Side-chain substitutions in a nanobody directed at a bacterial Trm112 family protein

The site on this bacterial Trm112 family protein posed a mixed chemical problem. Aromatic and aliphatic side chains lay beside an acidic loop, so a binder had to cover a greasy surface while accommodating charges and backbone groups that would otherwise be satisfied by water.

The target sequence was: MALQPWFAQLLVCPESKKPLIYFRDENFLFCPDSKLKYRIEDDIPVLLVDEAERLSDERVAELLAAAREQGLVS

The starting nanobody, of 118 residues, was: EVQLQESGGGLVQAGGSLRLSCAASGSISDFDVVGWYRQAPGKQREVVAVIFSGGLTPYVDSVKGRFTISRDNAKNTVYLQMNSLKPEDTAVYYCNVKPKARGRPREWGKGTLVTVSS

Modelled complex:
Amino acid sequence: MALQPWFAQLLVCPESKKPLIYFRDENFLFCPDSKLKYRIEDDIPVLLVDEAERLSDERVAELLAAAREQGLVS
Amino acid sequence: EVQLQESGGGLVQAGGSLRLSCAASGSISDFDVVGWYRQAPGKQREVVAVIFSGGLTPYVDSVKGRFTISRDNAKNTVYLQMNSLKPEDTAVYYCNVKPKARGRPREWGKGTLVTVSS
């Protein structure tokens, strides 16, 4: 299931220490600064850098654009 | 497999304190996340506080500064110290752990009732 919005907004990237962007429909967490995607298993974020997906600069740009369209960032 | 047993719940006056304990059978060192959730009557279960393995320890805003989550790995126990309790803290409190192994589901305790009266 999806994370509650208030809980999602408290999450930070363990590498960059900056807030994570939560994509609710796709159910994952994204850090643009570290270029990492964190999965969610059984409604619990997996906040481990070693298990995160490293993203290309192109994918980061795509996710940032999607976040702006969805109102998740300014 | 892990069994979770909560204790420390009960009836307390507003402004009082309680300490909840969650004893795990088996090895708690195998968990990525440990935490406390609560469910008030007629409401959805909500996270109260969790400890991620990387050290991040988020609290819901309504308990920040009043509740403290901690863990003792040697005793396989998770604690929730609840100070300055308010009637709105009345709920069943559940201990929860998430195994490190991928695909393994979360484990929940049976819950312990906390009732805060005026």
């Amino acid at each position: 299931m999806a994370l509650q919005p208030w809980f999602a907004q408290l999450l930070v990237c363990p590498e960059s220490k900056k807030p994570l962007i939560y994509f609710r429909d796709e159910n994952f967490l994204f850090c643009p600064d570290s270029k990492l995607k964190y999965r969610i298993e059984d409604d619990i974020p997996v906040l481990l850098v070693d298990e995160a997906e490293r993203l290309s600069d192109e994918r980061v740009a795509e996710l940032l654009a999607a976040a702006r369209e969805q109102g998740l960032v300014s | 497999e892990v069994q979770l047993q909560e204790s420390g719940g009960g009836l307390v006056q507003a402004g009082g304190s309680l300490r909840l304990s969650c004893a795990a059978s088996g090895s708690i060192s195998d968990f990525d996340v440990v935490g406390w959730y609560r469910q008030a009557p007629g409401k959805q279960r909500e996270v109260v506080a969790v400890i991620f393995s990387g050290g991040l320890t988020p609290y819901v805003d309504s308990v920040k500064g009043r509740f403290t989550i901690s863990r003792d790995n040697a005793k396989n126990t998770v604690y929730l110290q609840m100070n300055s309790l308010k009637p709105e803290d009345t709920a069943v409190y559940y201990c929860n752990v998430k195994p490190k192994a991928r695909g393994r589901p979360r484990e929940w305790g049976k819950g312990t009732l906390v009732t805060v009266s005026s």

Positions were numbered sequentially along each chain, without an antibody numbering scheme. All structures and outcomes were computed, and none was measured in a laboratory.

In the starting model, the nanobody's CDR2 and nearby framework covered target W6, F7, L10, L11, V12, P45 and L47. CDR1 touched target I44 and L48, while CDR3 faced target R39, E41, D42 and I44. Each variant was made from the running best and compared with it.

The first variant changed K to R at position 100, in CDR3. It ranked better and became the running best. The lysine had made no consistent contact, whereas the arginine grazed target L48. Its longer reach may have helped, although so light a touch explained little.

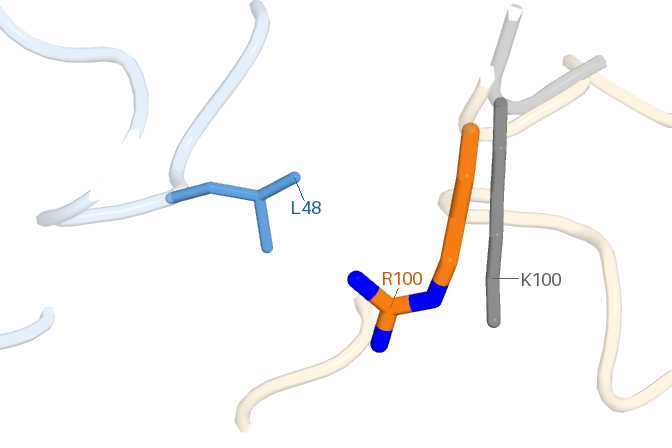
K to R at position 100 beside target L48, with the old side chain gray, the new one orange and target residues blue. These views use one predicted model apiece and draw its polar contacts as dashes; the description keeps to bonds found in a majority of the models.

The second variant combined D to V at position 32 in CDR1 with F to W at 52 and P to Y at 58 in CDR2. It ranked far worse, and the running best stood. Binder D32 had rested against target L48, F52 against target F7, L11, P45 and L47, and P58 against target F7 and L10. No reliable complex was predicted afterwards. The larger rings may have crowded the hydrophobic patch, but no substitution could be blamed alone.

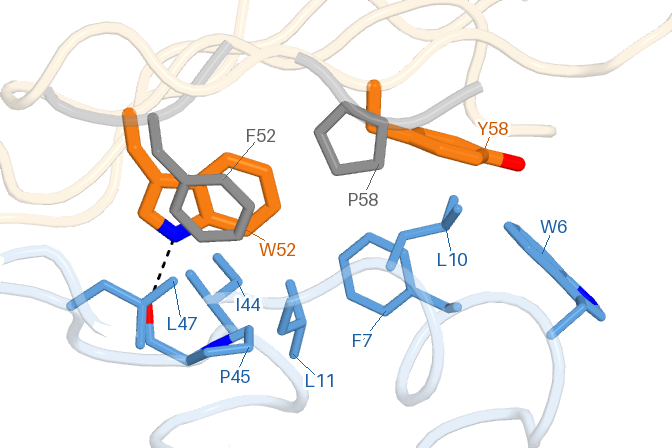
F to W at 52 and P to Y at 58, with target F7, L10, L11, P45 and L47.

Next came S to A at position 53 in CDR2, with K to R at 98 and P to F at 99 in CDR3. The predicted effect was positive, and all three were carried forward. Binder R98 exchanged the lysine's salt bridge to target E41 for hydrogen bonds to the backbone of target E41, I44 and P45, as a guanidinium group is well equipped to do. Neither A53 nor F99 of the binder made steady contact. Elsewhere, binder F52 reached target I44, while binder R106 lost some of its hold on target D42. The credit could not be divided.

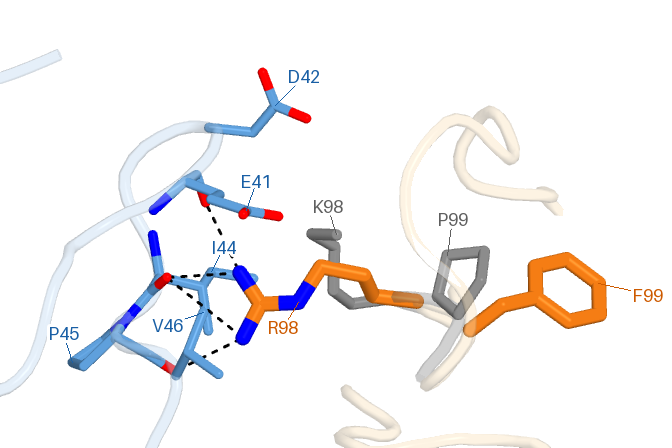
K to R at 98 and P to F at 99, with target E41, I44 and P45.

Substituting L to N at position 56, in CDR2, gave a variant that ranked better and became the running best. The leucine had lain against target L11 and V12. The asparagine stayed against L11, reached target L47 and hydrogen-bonded to the backbone of V12. An amide probably suited this spot because it could satisfy a backbone group that leucine could only cover.

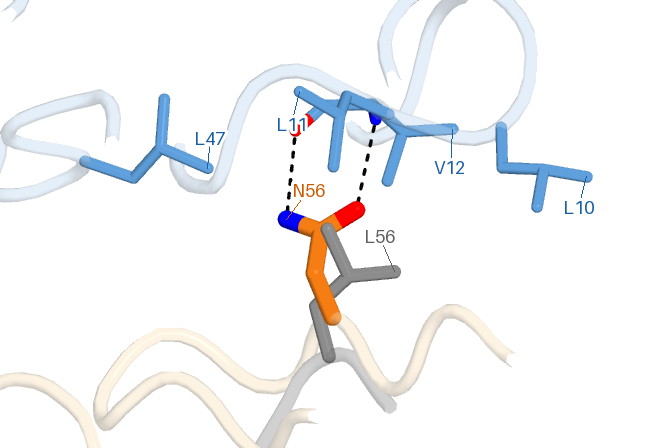
L to N at 56, with target L11, V12 and L47.

N to E at position 56 was then paired with P to F at 58. The predicted effect was strongly negative, and neither was kept. The backbone bond from binder N56 and the contacts of binder P58 with target F7, L10 and L11 gave way to an uncertain placement. A carboxylate among leucines, or a bulky ring in place of compact proline, could each have been responsible.

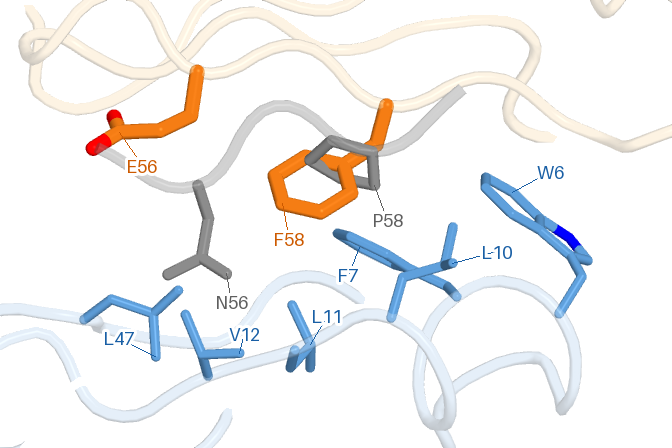
N to E at 56 and P to F at 58, with target F7, L10, L11 and V12.

With F to I at position 31, in CDR1, the ranking was essentially unchanged, and the running best was retained. Neither side chain engaged the target consistently. A salt bridge appeared between binder R100 and target D50 without evident benefit.

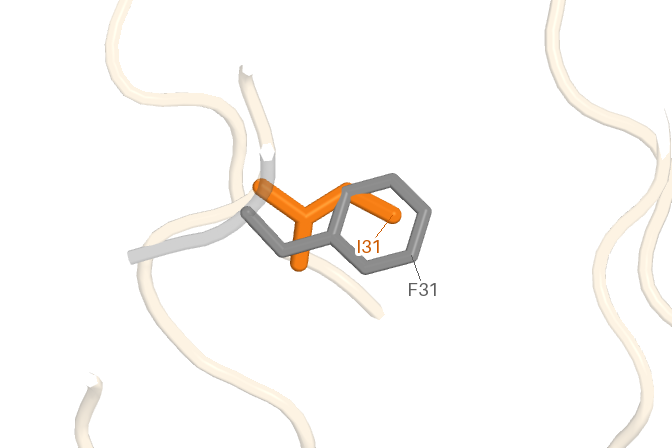
F to I at 31, with no target residue close enough to be drawn.

Y to F at position 59 in CDR2, together with R to Y at 100, ranked far worse and was discarded. Binder residue 59 still brushed target W6 but no longer L10. Binder Y100, in place of an arginine near target L48, lay against target V12, P14 and L47 and bonded to the V12 backbone. These contacts belonged to a different binding orientation, so they were not additions to the existing interface.

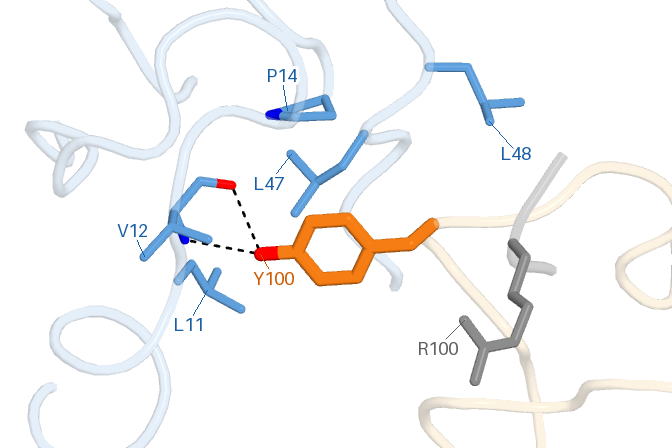
R to Y at 100, with the old binder laid onto the new pose and target V12, P14, L47 and L48 drawn.

F to T at position 52 had a strongly negative predicted effect and was not adopted. The phenyl ring had spanned target F7, I44, P45 and L47, and with threonine the nanobody could not be placed with confidence. A short, partly polar side chain presumably left this hydrophobic surface unfilled.

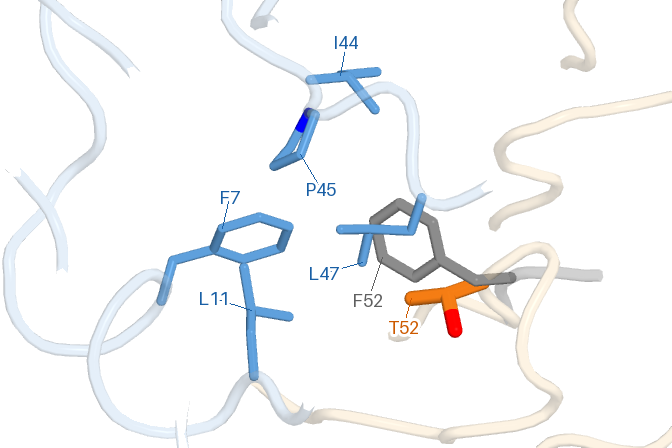
F to T at 52, with the variant laid onto the earlier design's pose and target F7, I44, P45 and L47 drawn.

The following variant joined V to S at position 33 in CDR1 with R to F at 100 and R to L at 106 in CDR3. It ranked far worse, leaving the running best in place. Binder V33 and R106 had both leaned on target I44, with binder R100 near target L48, and no dependable arrangement replaced these contacts. Removing two positive charges opposite an acidic surface was a plausible, though unisolated, cause.

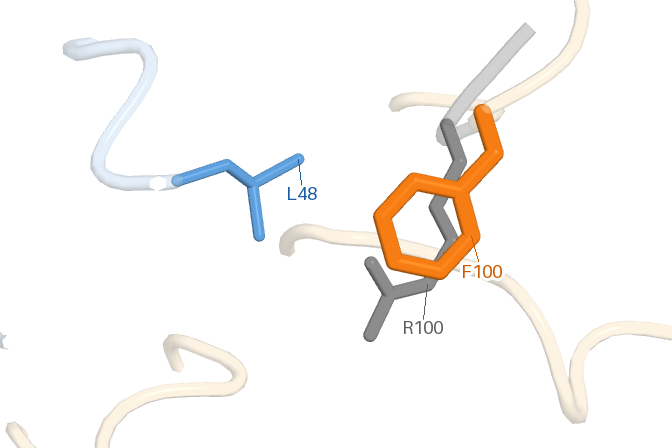
R to F at 100, with target L48.

G to H at position 54 in CDR2 was tested with R to K at 98 and R to K at 102 in CDR3. The predicted effect was strongly negative, and the set was dropped. Binder G54 had sat lightly against target P14, K17 and L47, R98 had bonded to the target backbone, and R102 had paired with target E41 despite the nearby positive charge of target R39. The variant's placement was unreliable. Both lysines preserved charge, so crowding by histidine was one candidate explanation.

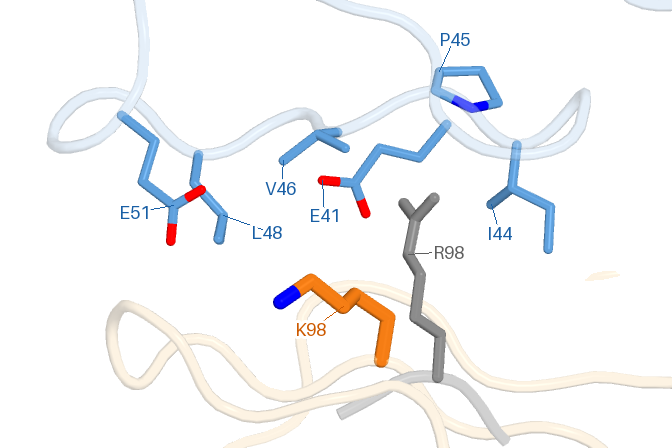
R to K at 98, with target E41, I44 and P45.

On its own, R to Y at position 98 ranked far worse and was rejected. No convincing complex formed in the prediction. Tyrosine lacked the charge and flexibility of arginine, and probably could not reproduce its bonds to the backbone of target E41, I44 and P45.

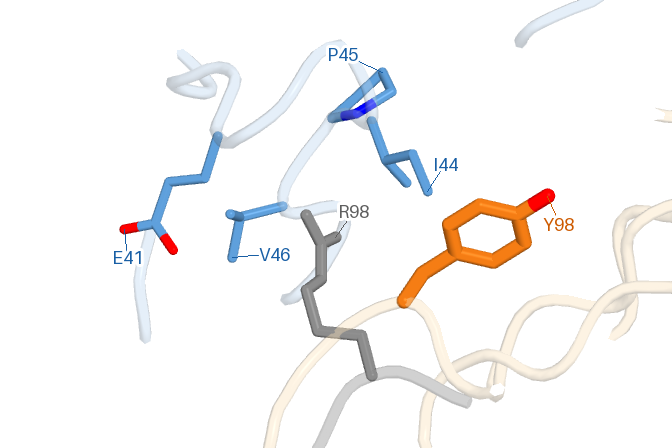
R to Y at 98, with the variant laid onto the earlier design's pose and target E41, I44 and P45 drawn.

D to N at position 32 was combined with V to S at 33. The pair ranked better and entered the running best. Where the aspartate had rested on target L48, the asparagine lay against target V46 and hydrogen-bonded to the backbone of P45 and L47. The serine kept only a faint contact with target I44. Binder R98 traded its backbone bonds for salt bridges to target E41 and D42, and binder R100 paired with target D50. The neutral amide, able to donate hydrogen bonds, was the likelier contributor, but it was not tested alone.

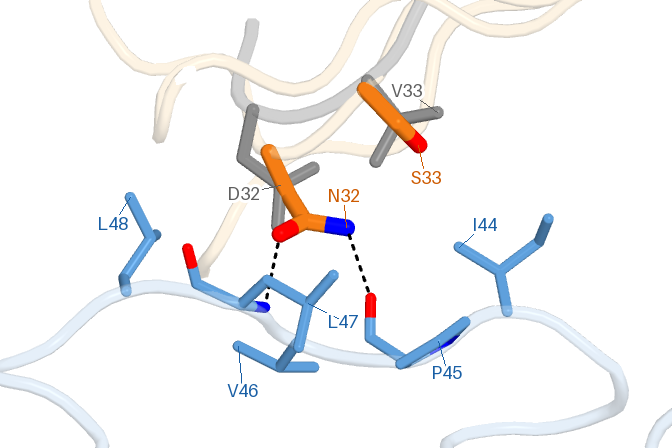
D to N at 32 and V to S at 33, with target I44, P45, V46 and L47.

For F to V at position 52, the predicted effect was strongly negative, and phenylalanine stayed. Valine retained target L47 but lost F7, I44 and P45, and binder N32 lost its bond to the L47 backbone. New salt bridges from CDR3 did not compensate. Together with the threonine result, this suggested that the position needed the reach of a ring as well as hydrophobicity.

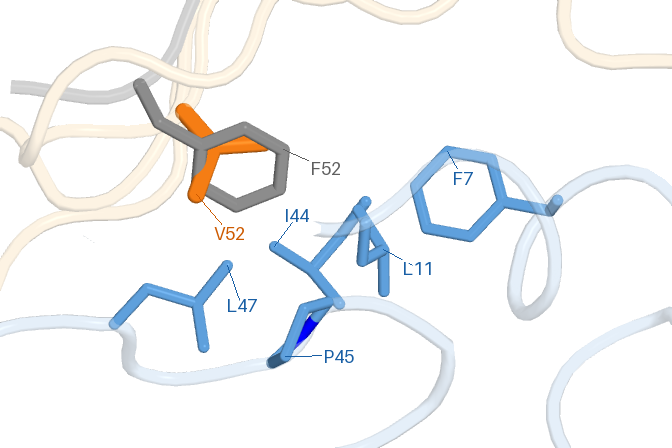
F to V at 52, with target F7, I44, P45 and L47.

V to K at position 50 in CDR2, with G to D at 103 in CDR3, ranked far worse and was set aside. The lysine still met target F7, but brought a charge to a nonpolar contact. The aspartate lost the glycine's light touch on target E41, which may have repelled it. Binder F52 also slipped from target I44, and binder N32 from the target L47 backbone. Either substitution could have caused the decline.

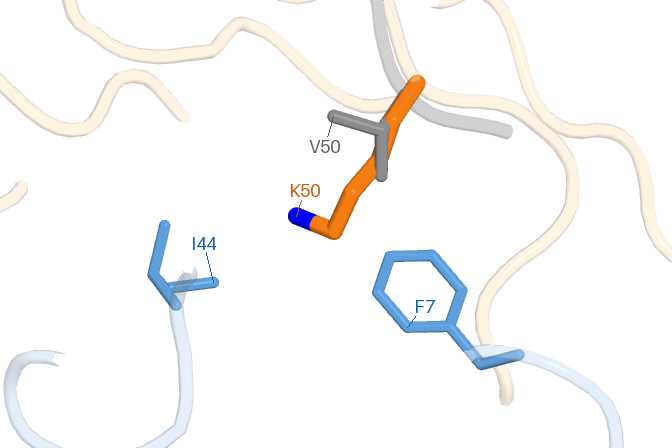
V to K at 50, with target F7 and I44.

Y to K at position 59 ranked about the same and did not displace the running best. Both side chains only skimmed target W6 and L10, consistent with a tolerant, peripheral position, although binder K64 lost contact with target L10.

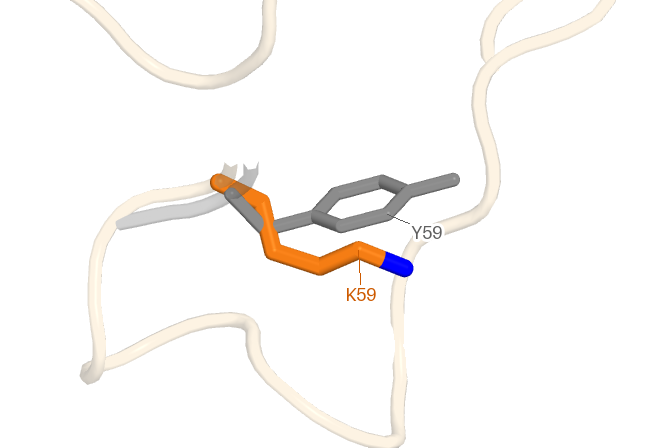
Y to K at 59, with no target residue close enough to be drawn.

R to K at position 98 was then tested alone. Its predicted effect was positive, and it was carried forward. The lysine gave up the salt bridge to target D42 but kept the one to E41, lying along E41 and I44. The backbones of binder G103 and R106 gained hydrogen bonds to target E41 and D42, respectively, though R106 lost a salt bridge to target D43. The slimmer cation may have let CDR3 settle in this background. The result also cautioned against crediting or blaming position 98 for the earlier combined variants.

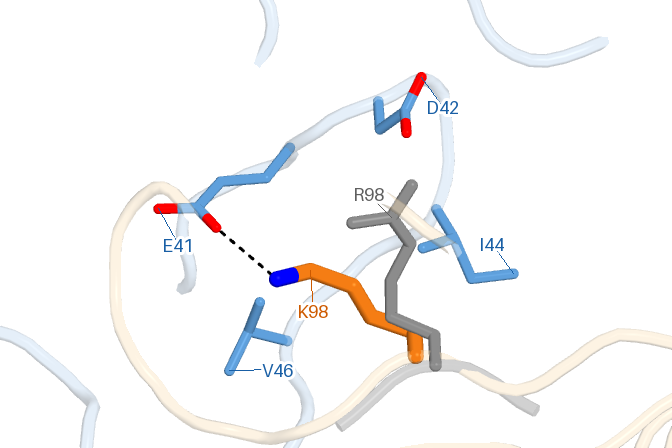
R to K at 98, with target E41, D42 and I44.

G to D at position 54, G to T at 103 and R to D at 106 together ranked far worse, and none was retained. Binder G54 had lain close to target P14, K17, L47 and L48, while binder G103 and R106 had bonded to target E41 and D42. The model found no trustworthy placement. Charge reversal beside target D42 and D43 was a likely liability, as was adding side chains at the glycines.

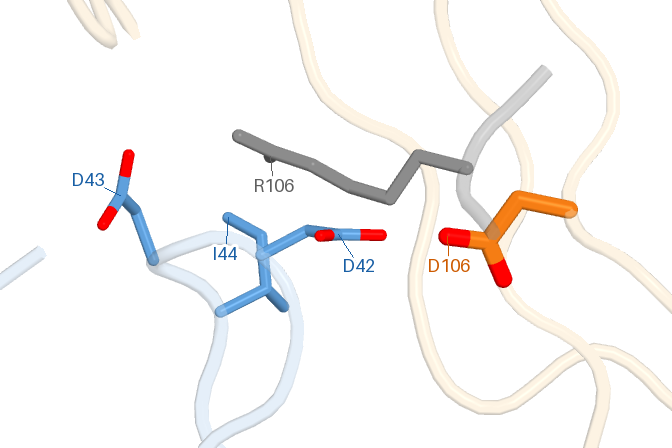
R to D at 106, with target D42, D43 and I44.

K to F at position 98 ranked worse, so lysine remained. The ring kept contact with target E41 and I44 and added V46, but could form no salt bridge. The backbone bonds from binder R100 to target R39 and from binder G103 to target E41 also disappeared. As with tyrosine, an aromatic ring seemed a poor replacement for a cation here.

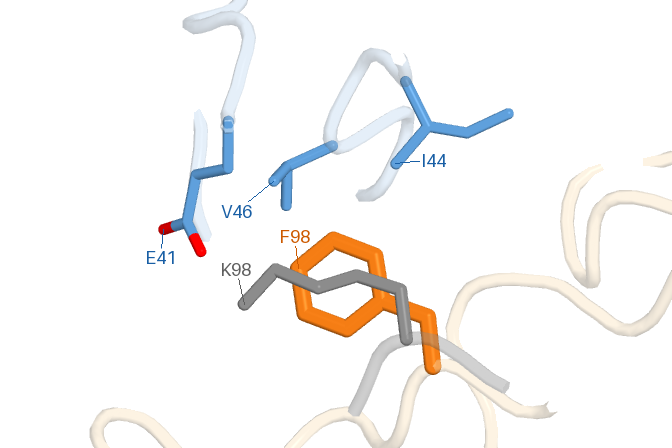
K to F at 98, with target E41, I44 and V46.

The best design overall ranked far better than the start and had a confidently predicted interface. It carried D to N at 32, V to S at 33, S to A at 53, L to N at 56, P to F at 99 and K to R at 100, with position 98 restored to lysine.

Its sequence was: EVQLQESGGGLVQAGGSLRLSCAASGSISDFNSVGWYRQAPGKQREVVAVIFAGGNTPYVDSVKGRFTISRDNAKNTVYLQMNSLKPEDTAVYYCNVKFRARGRPREWGKGTLVTVSS

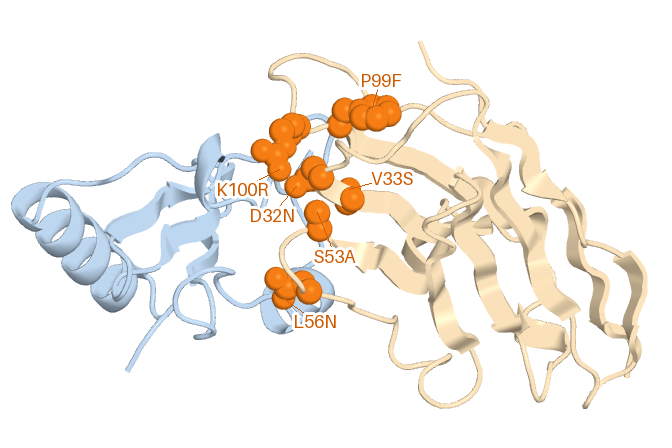
The whole final complex, with the target pale blue, the binder pale orange and side chains that differ from the start as orange spheres.

For this target, the predictions favored a close hydrophobic fit bordered by hydrogen bonds and positive charge. Binder F52 supplied a phenyl ring across target F7, I44, P45 and L47, while compact nonpolar residues at binder positions 47, 50, 58 and 60 covered target W6, F7, L10 and L11. Neutral amides suited binder position 56, against the backbone of target V12, and probably position 32, against that of target P45 and L47. Facing the acidic residues, the favored CDR3 had lysine at 98 for target E41, arginine at 100 along target L48 and E51, and G103 and R106 bonded to target E41 and D42.

The predictions argued against smaller side chains at binder position 52 and aromatic ones at 98. With less certainty, because the substitutions came in groups, they also disfavored large rings at 58 or 100, replacement of the glycines at 54 and 103, new charges on the hydrophobic patch, and acidic residues opposite the target's acidic loop.